Student: The target is tetratricopeptide repeat protein 38-like: MSKSWRDCKAWVDYGIPLTTTSNEASKLFDASLTQYVGWYNEESLGGLEATCVKTVEADPNFVMGHVIKNGLDVLGTGRTIRLDQEFDKDIKRMVSLAESNGITDRERKHVNAVRLWAEG
The starting minibinder is: SDEALLKRLKYLFKRAKKAKSIRELKRIVAEVFLLLLEFDDDDDEDFDKAYDKFLEADKMASKGYSKKEFEKIAKEFIKFLSELIKKVEEKIKQ

Co-folded model of the target and the binder:
């Protein structure tokens, strides 16, 4: 069975362009969303958490990759920056990237929501 | 898929009707907002409404709230979520 996740062009055609030029990161982001929305783990990718890690690794500057990874960390584990120094670094990295990259208003709102969640 | 999204939204709708604290409601609003990462609507109207509800719930969680304030925001969010569910249902039929 072949899986076909959206590359950068497919996201543009869908109407929600991503701010990465990496087709690998784009497909992994789509796979992360597919697993989250669908309530399942994709074994070929190692499951939802692993897919999110691979997304950030494929493009460390891709703001929305950090958004989904950090957002799911908060939802799944209840992590906060107050009690978790490593998570604090992850959130600060996400915010810093959002401030230094050209991102959409939609993406900025997602960043702010995850940041507020992480603060508790 | 839109079908998977619909199932998730209906589950969260049931949870929202049972929420008894702003902390519970904030979690549900946050889950809905994250589901909208790939939801394309014509003018981001639903996206912006979900974001505004998240900000309102976050403010109440950090600064306090009355029972009346909680009942108001919960009612508004439940109405929003029912309308969103209808939109997703119509999208599936197309």
């Amino acid at each position: 069975m072949s899986k076909s996740w959206r590359d950068c062009k497919a996201w543009v055609d869908y109407g929600i362009p991503l701010t990465t030029t990496s087709n690998e990161a784009s497909k992994l982001f789509d796979a992360s969303l597919t697993q989250y929305v669908g309530w399942y783990n994709e074994e070929s990718l190692g499951g939802l958490e692993a897919t999110c890690v691979k997304t950030v690794e494929a493009d460390p500057n891709f703001v929305m990759g950090h958004v989904i990874k950090n957002g799911l960390d908060v939802l799944g584990t209840g992590r906060t920056i107050r009690l978790d120094q490593e998570f604090d670094k992850d959130i600060k990295r996400m915010v810093s990237l959002a401030e230094s990259n050209g991102i959409t208003d939609r993406e900025r709102k997602h960043v702010n929501a995850v940041r507020l969640w992480a603060e508790g | 898929s839109d079908e998977a999204l619909l199932k998730r939204l209906k589950y969260l709708f049931k949870r929202a009707k049972k929420a008894k604290s702003i902390r519970e409601l904030k979690r549900i609003v946050a889950e809905v907002f994250l589901l909208l990462l790939e939801f394309d609507d014509d003018d981001d109207e639903d996206f912006d409404k979900a974001y505004d509800k998240f900000l309102e719930a976050d403010k109440m969680a950090s600064k306090g709230y009355s029972k009346k304030e909680f009942e108001k925001i919960a009612k508004e969010f439940i109405k929003f979520l029912s309308e969103l569910i209808k939109k997703v249902e119509e999208k599936i039929k197309q």

Tutor: Every structure and binding outcome here is predicted, and none is measured.

Student: The binder's Ser62 has no steady target contact. What does Ser62 to Arg do to affinity?

Tutor: It leaves predicted affinity alone. Arginine forms a salt bridge with target Glu119 and hydrogen-bonds to the Leu116 backbone, but nearby target Arg82 may repel it. The start remains the working design.

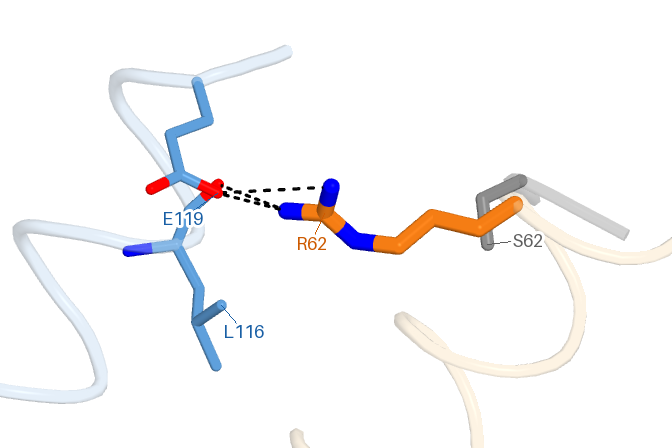
Ser62 to Arg, with the old side chain gray, the new one orange, and target Leu116 and Glu119 blue. Each close-up shows one of several predicted models, with close polar atoms joined by dashes; the description keeps to bonds found in a majority of the models.

Student: Binder Arg27 contacts target Leu75, Leu35 meets target Tyr36 and Val37, and Phe47 meets target Arg106, Lys109 and His110. Does a candidate with Arg27 to Leu, Leu35 to Ile and Phe47 to Tyr retain the working design's binding?

Tutor: It retains it, as modelled. Ile35 keeps both partners, while Leu27 loses a hydrogen bond and Tyr47 loses target Lys109. The set seems tolerated, but is not kept.

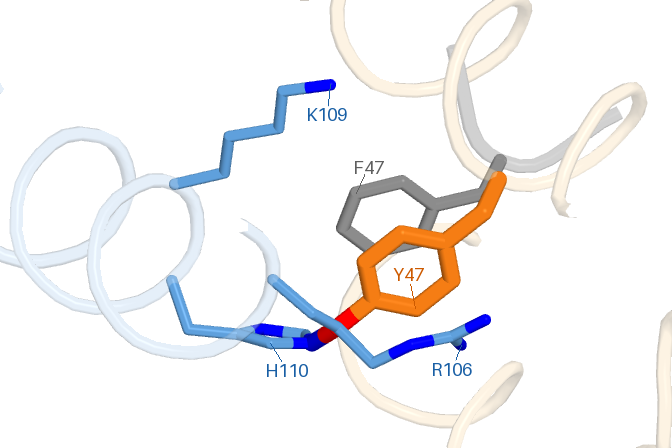
Phe47 to Tyr beside target Arg106, Lys109 and His110.

Student: Suppose we introduce Phe33 to Leu, where the binder's ring rests against target Lys109, His110 and Ala113. What happens?

Tutor: Predicted binding improves. Leucine only grazes target His110 and Ala113, but binder Asp41 gains a salt bridge to target Arg106, and binder Tyr51 reaches Ala113. A smaller side chain may let its neighbours settle closer. This becomes the working design.

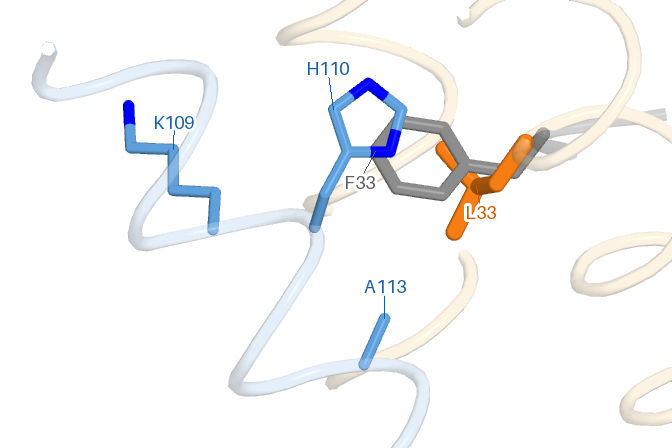
Phe33 to Leu beside target Lys109, His110 and Ala113.

Student: Binder Arg23 brushes target Gly120, Glu31 contacts target Tyr36 and Leu75, and Asp58 meets target Leu116. Is a candidate with Arg23 to Ser, Glu31 to Leu and Asp58 to Glu stronger?

Tutor: No, it is predicted to be weaker, and is dropped. Ser23 loses touch, while Leu31 and Glu58 keep their partners. These contacts don't single out a cause.

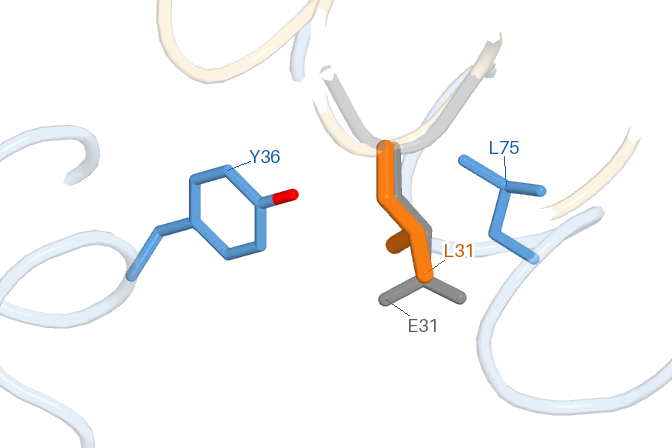
Glu31 to Leu beside target Tyr36 and Leu75.

Student: Binder Leu35 lies against target Tyr36 and Val37, while the binder's Leu36 backbone and Asp41 hold target Arg106. What do Leu35 to Glu, Leu36 to Val and Asp41 to Leu do?

Tutor: They reduce predicted affinity. Both links to Arg106 vanish, and Glu35 hydrogen-bonds to target Tyr36 but leaves Val37. The lost links, or a charge on a greasy patch, could be responsible.

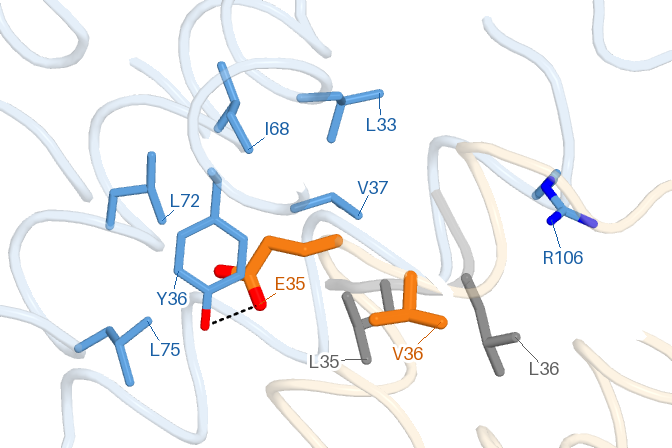
Leu35 to Glu and Leu36 to Val near target Tyr36, Val37 and Arg106.

Student: Binder Tyr51 touches target Lys109 and Ala113 and hydrogen-bonds to Asn112. Does Tyr51 to Trp, with Leu35 to Met and Leu36 to Val, match, exceed or fall short of the working design?

Tutor: It falls far short in predicted binding. Trp51 loses the hydrogen bond and Lys109, Met35 leaves target Val37, and Val36 again loses the backbone bond to target Arg106. Valine suits helices less well than leucine, though its effect isn't isolated.

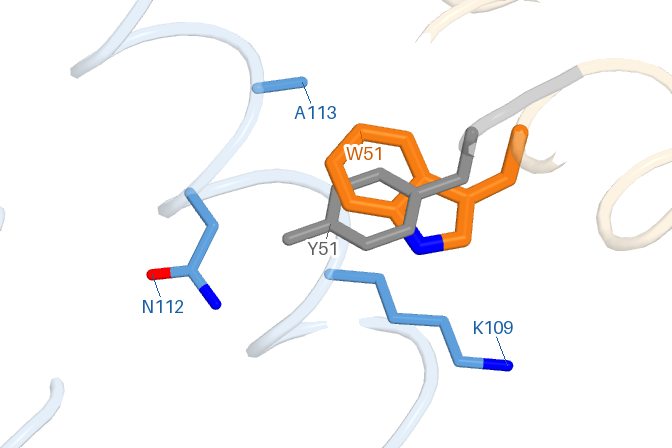
Tyr51 to Trp beside target Lys109, Asn112 and Ala113.

Student: Binder Ala30 sits against target Trp117. Suppose we make Ala30 to Leu alone?

Tutor: Binding is expected to weaken. Leucine adds target Leu75 and Ala113, but binder Leu34 and Phe54 lose Trp117, and binder Tyr51 loses Ala113. In this setting, the bulk may displace its neighbours.

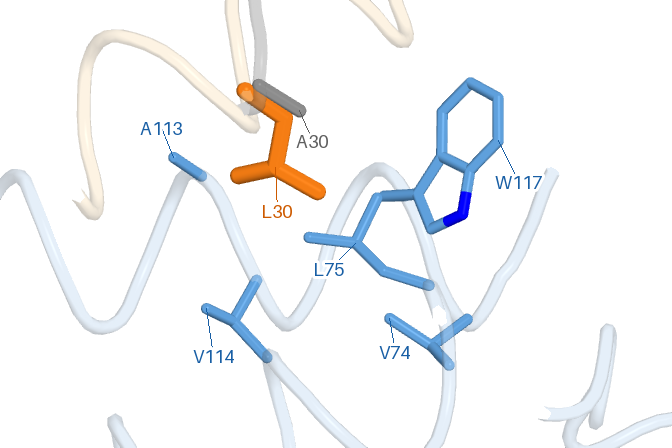
Ala30 to Leu among target Leu75, Ala113 and Trp117.

Student: Asp40, in a binder loop, touches target Ile16. Is the Asp40 to Tyr candidate stronger?

Tutor: No, weaker by prediction. Tyrosine keeps Ile16 and adds target Gly15, so the contacts don't explain the decline.

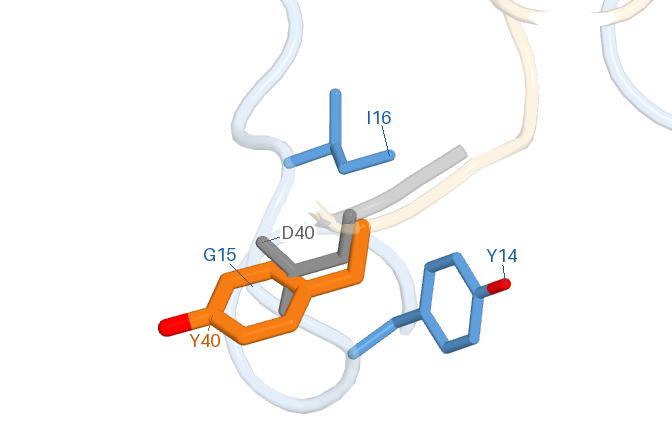
Asp40 to Tyr beside target Tyr14, Gly15 and Ile16.

Student: Lys67, on the binder's fourth helix, has no lasting target contact. What does Lys67 to Glu do?

Tutor: Computed affinity stays about level, probably because glutamate is also off the interface. The working design still carries only Phe33 to Leu.

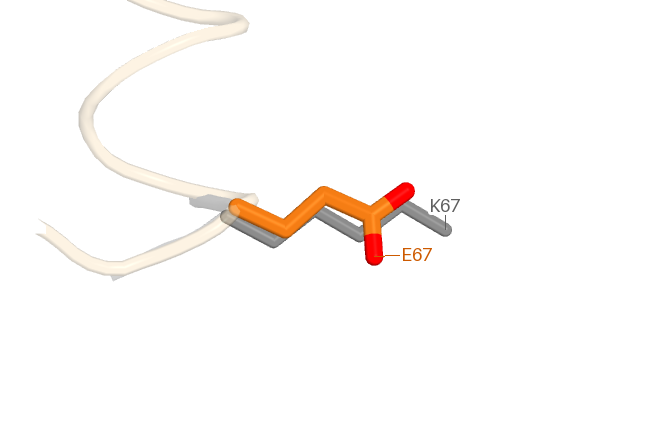
Lys67 to Glu, with no target residue close enough to draw.

Student: Binder Arg23 skims target Gly120, Glu31 meets target Tyr36 and Leu75, and Leu55 grazes target Asn112 and Leu116. How does a candidate with Arg23 to His, Glu31 to Lys and Leu55 to Tyr compare?

Tutor: Its predicted binding falls far short. His23 loses contact, Lys31 keeps both partners, and Tyr55 leans on Leu116, which hardly explains so large a drop. Both candidates replacing Arg23 and Glu31 fare worse, hinting that at least one matters.

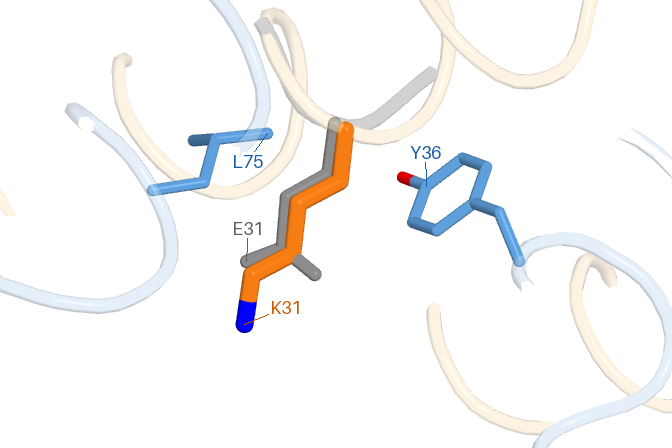
Glu31 to Lys beside target Tyr36 and Leu75.

Student: Binder Arg8 bonds to the target's Tyr36 backbone and touches Trp39. Suppose we combine Arg8 to Asn with Ala30 to Leu, by target Trp117, and Leu35 to Ile, by target Tyr36 and Val37?

Tutor: Binding is predicted to improve, and this becomes the working design. Asn8 keeps Trp39 and bonds to the target's Val37 backbone, Ile35 keeps its partners, and Leu30 spans target Leu75, Ala113 and Trp117. Binder Lys7 also gains Trp39, while binder Arg23 and Lys26 gain Trp117. Since Leu30 alone hurts, its companions may help accommodate it.

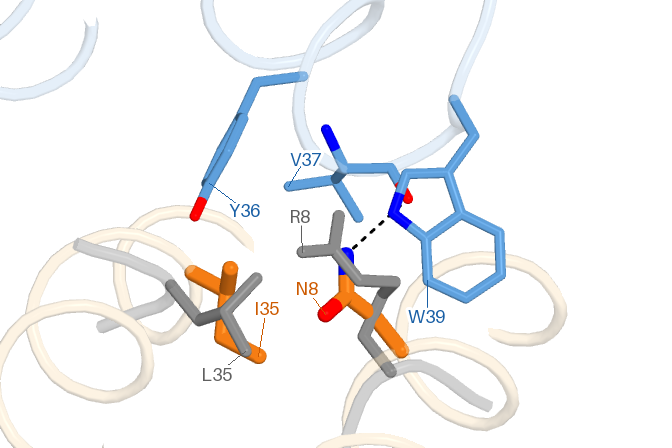
Arg8 to Asn and Leu35 to Ile beside target Tyr36, Val37 and Trp39.

Student: Binder Glu38 pairs with target Arg6, lies near Asp30 and touches the target's Leu33 and Val37. Is the Glu38 to Leu candidate stronger?

Tutor: No, it is modelled as equivalent, and is not kept. Leucine preserves the packing, and relief from Asp30's like charge may offset the lost salt bridge.

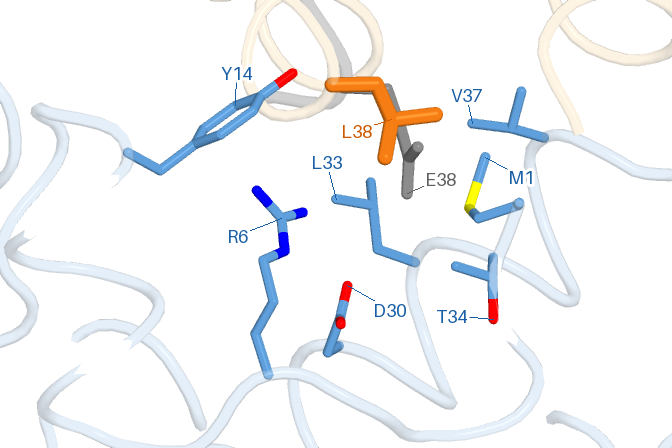
Glu38 to Leu among target Arg6, Asp30, Leu33 and Val37.

Student: Binder Asp43 and Ser62 lack steady target contacts. What do Asp43 to Leu and Ser62 to Arg do alongside Glu38 to Leu?

Tutor: They leave predicted affinity alone. Leu38 still meets target Leu33 and Val37, Leu43 finds no partner, and Arg62 pairs with target Glu119, again apparently adding little. The working design stands.

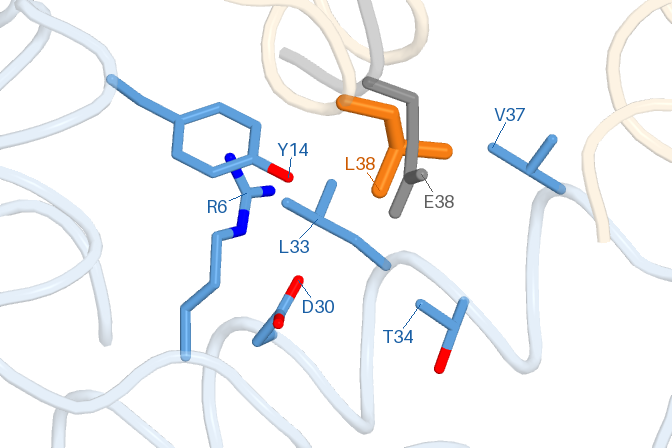
Glu38 to Leu near target Tyr14, Leu33 and Val37.

Student: The binder's Phe39 backbone bonds to target Tyr14, Asp44 pairs with target Arg106, and Phe47 covers target Arg106, Lys109 and His110. Is binding retained with Phe39 to Trp, Asp44 to Glu and Phe47 to Tyr?

Tutor: It falls far short in the prediction. Trp39's backbone bond moves to Arg106, Glu44 loses the salt bridge, and Tyr47 adds a hydrogen bond to His110. Tyr47 is tolerated in an earlier combination, so the two loop mutations are the likelier cause.

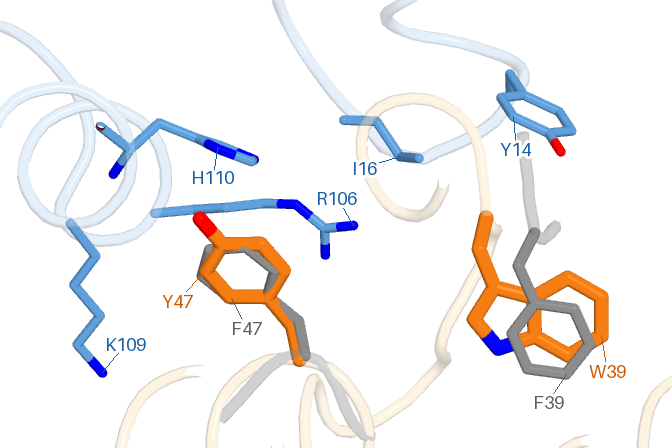
Phe47 to Tyr and Phe39 to Trp near target Tyr14, Arg106 and His110.

Student: Binder Lys7 touches target Trp39, Leu34 loosely borders target Tyr36, Leu72 and Leu75, and Phe47 sits as before. Suppose we introduce Lys7 to Arg, Leu34 to Phe and Phe47 to Leu?

Tutor: Modelled binding weakens. Arg7 bonds to the target's Gly38 backbone, and Phe34 nestles among those neighbours and target Ile68, Gly71 and Val114. However, binder Ile35 loses both partners, and Leu47 loses target Lys109. Filling one hollow may disturb the packing next door.

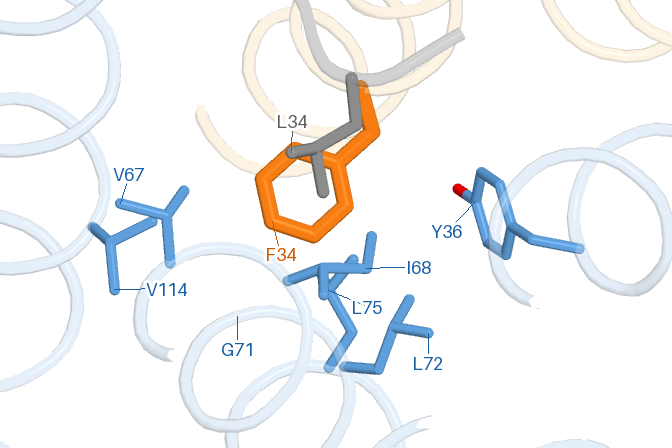
Leu34 to Phe among target Tyr36, Ile68, Leu72 and Leu75.

Student: Binder Lys26 meets target Trp117, Leu37 meets target Leu33, Met64 and His110, and Asp44 pairs with target Arg106. Is a candidate with Lys26 to Trp, Leu37 to Tyr and Asp44 to Tyr stronger?

Tutor: No, equivalent by prediction, so it is set aside. Trp26 adds target Gly120, and Tyr37 extends to target Trp11, Ile16, Leu18 and Phe29. Tyr44 trades its salt bridge for packing and a bond to the target's Gly15 backbone. Gains and losses may cancel.

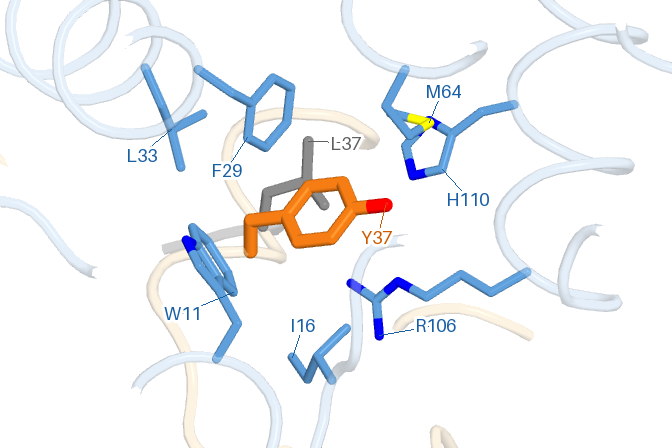
Leu37 to Tyr among target Trp11, Phe29, Leu33 and Met64.

Student: Binder Leu33 grazes target His110 and Ala113, Glu38 pairs with target Arg6, and Asp48 with target Lys109. How does a candidate with Leu33 to Tyr, Glu38 to Arg and Asp48 to Ser compare?

Tutor: Its computed binding falls far short. Tyr33 bonds to the target backbone at Lys109 and His110, Arg38 pairs with target Asp30 but approaches the positive Arg6, and Ser48 keeps only a hydrogen bond to Lys109. Renewed bulk at 33, repulsion and lost salt bridges could each contribute.

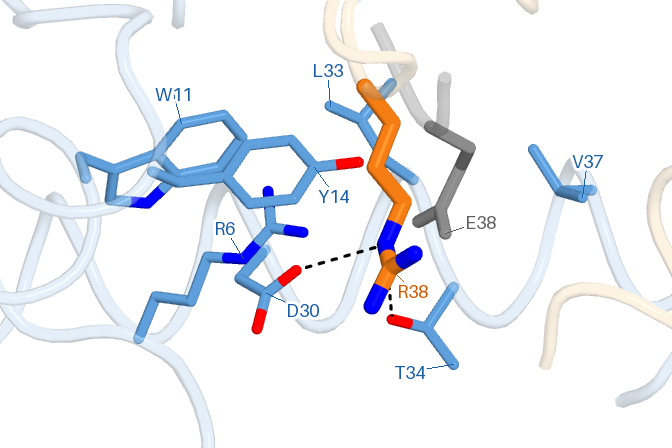
Glu38 to Arg near target Arg6, Asp30 and Thr34.

Student: Which design comes out best?

Tutor: The one carrying Arg8 to Asn, Ala30 to Leu, Phe33 to Leu and Leu35 to Ile. It has a confidently modelled interface and is predicted to bind far better than the start: SDEALLKNLKYLFKRAKKAKSIRELKRIVLEVLLILLEFDDDDDEDFDKAYDKFLEADKMASKGYSKKEFEKIAKEFIKFLSELIKKVEEKIKQ

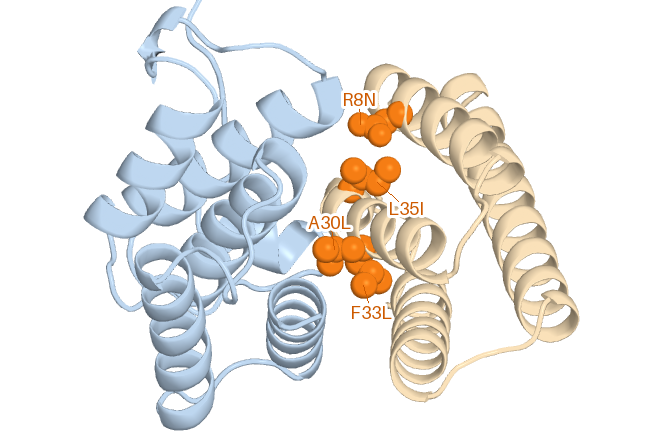
The final complex, with the target pale blue, the binder pale orange and mutated side chains as orange spheres.

Student: What does this target want from a binder?

Tutor: The predictions favor aliphatic side chains along the binder's second helix. Leucine over phenylalanine at 33 is the one isolated gain. Leu30, against target Trp117, is favored together with Asn8 and Ile35, which meet the target's Tyr36, Val37 and Trp39 patch. Binder position 38 accepts glutamate or leucine.

The favored design also keeps Arg23, Glu31, Leu36 and Asp40. Its acidic Asp44 and Asp48 face target Arg106 and Lys109, with its aromatic Phe47 and Tyr51 alongside, though most evidence for these comes from grouped mutations.

The predictions argue against Tyr40 and against Leu30 without its companions, and less certainly against Val36, Arg38 or a ring at 34. Extra contacts alone are a poor guide, so check what the neighbours lose.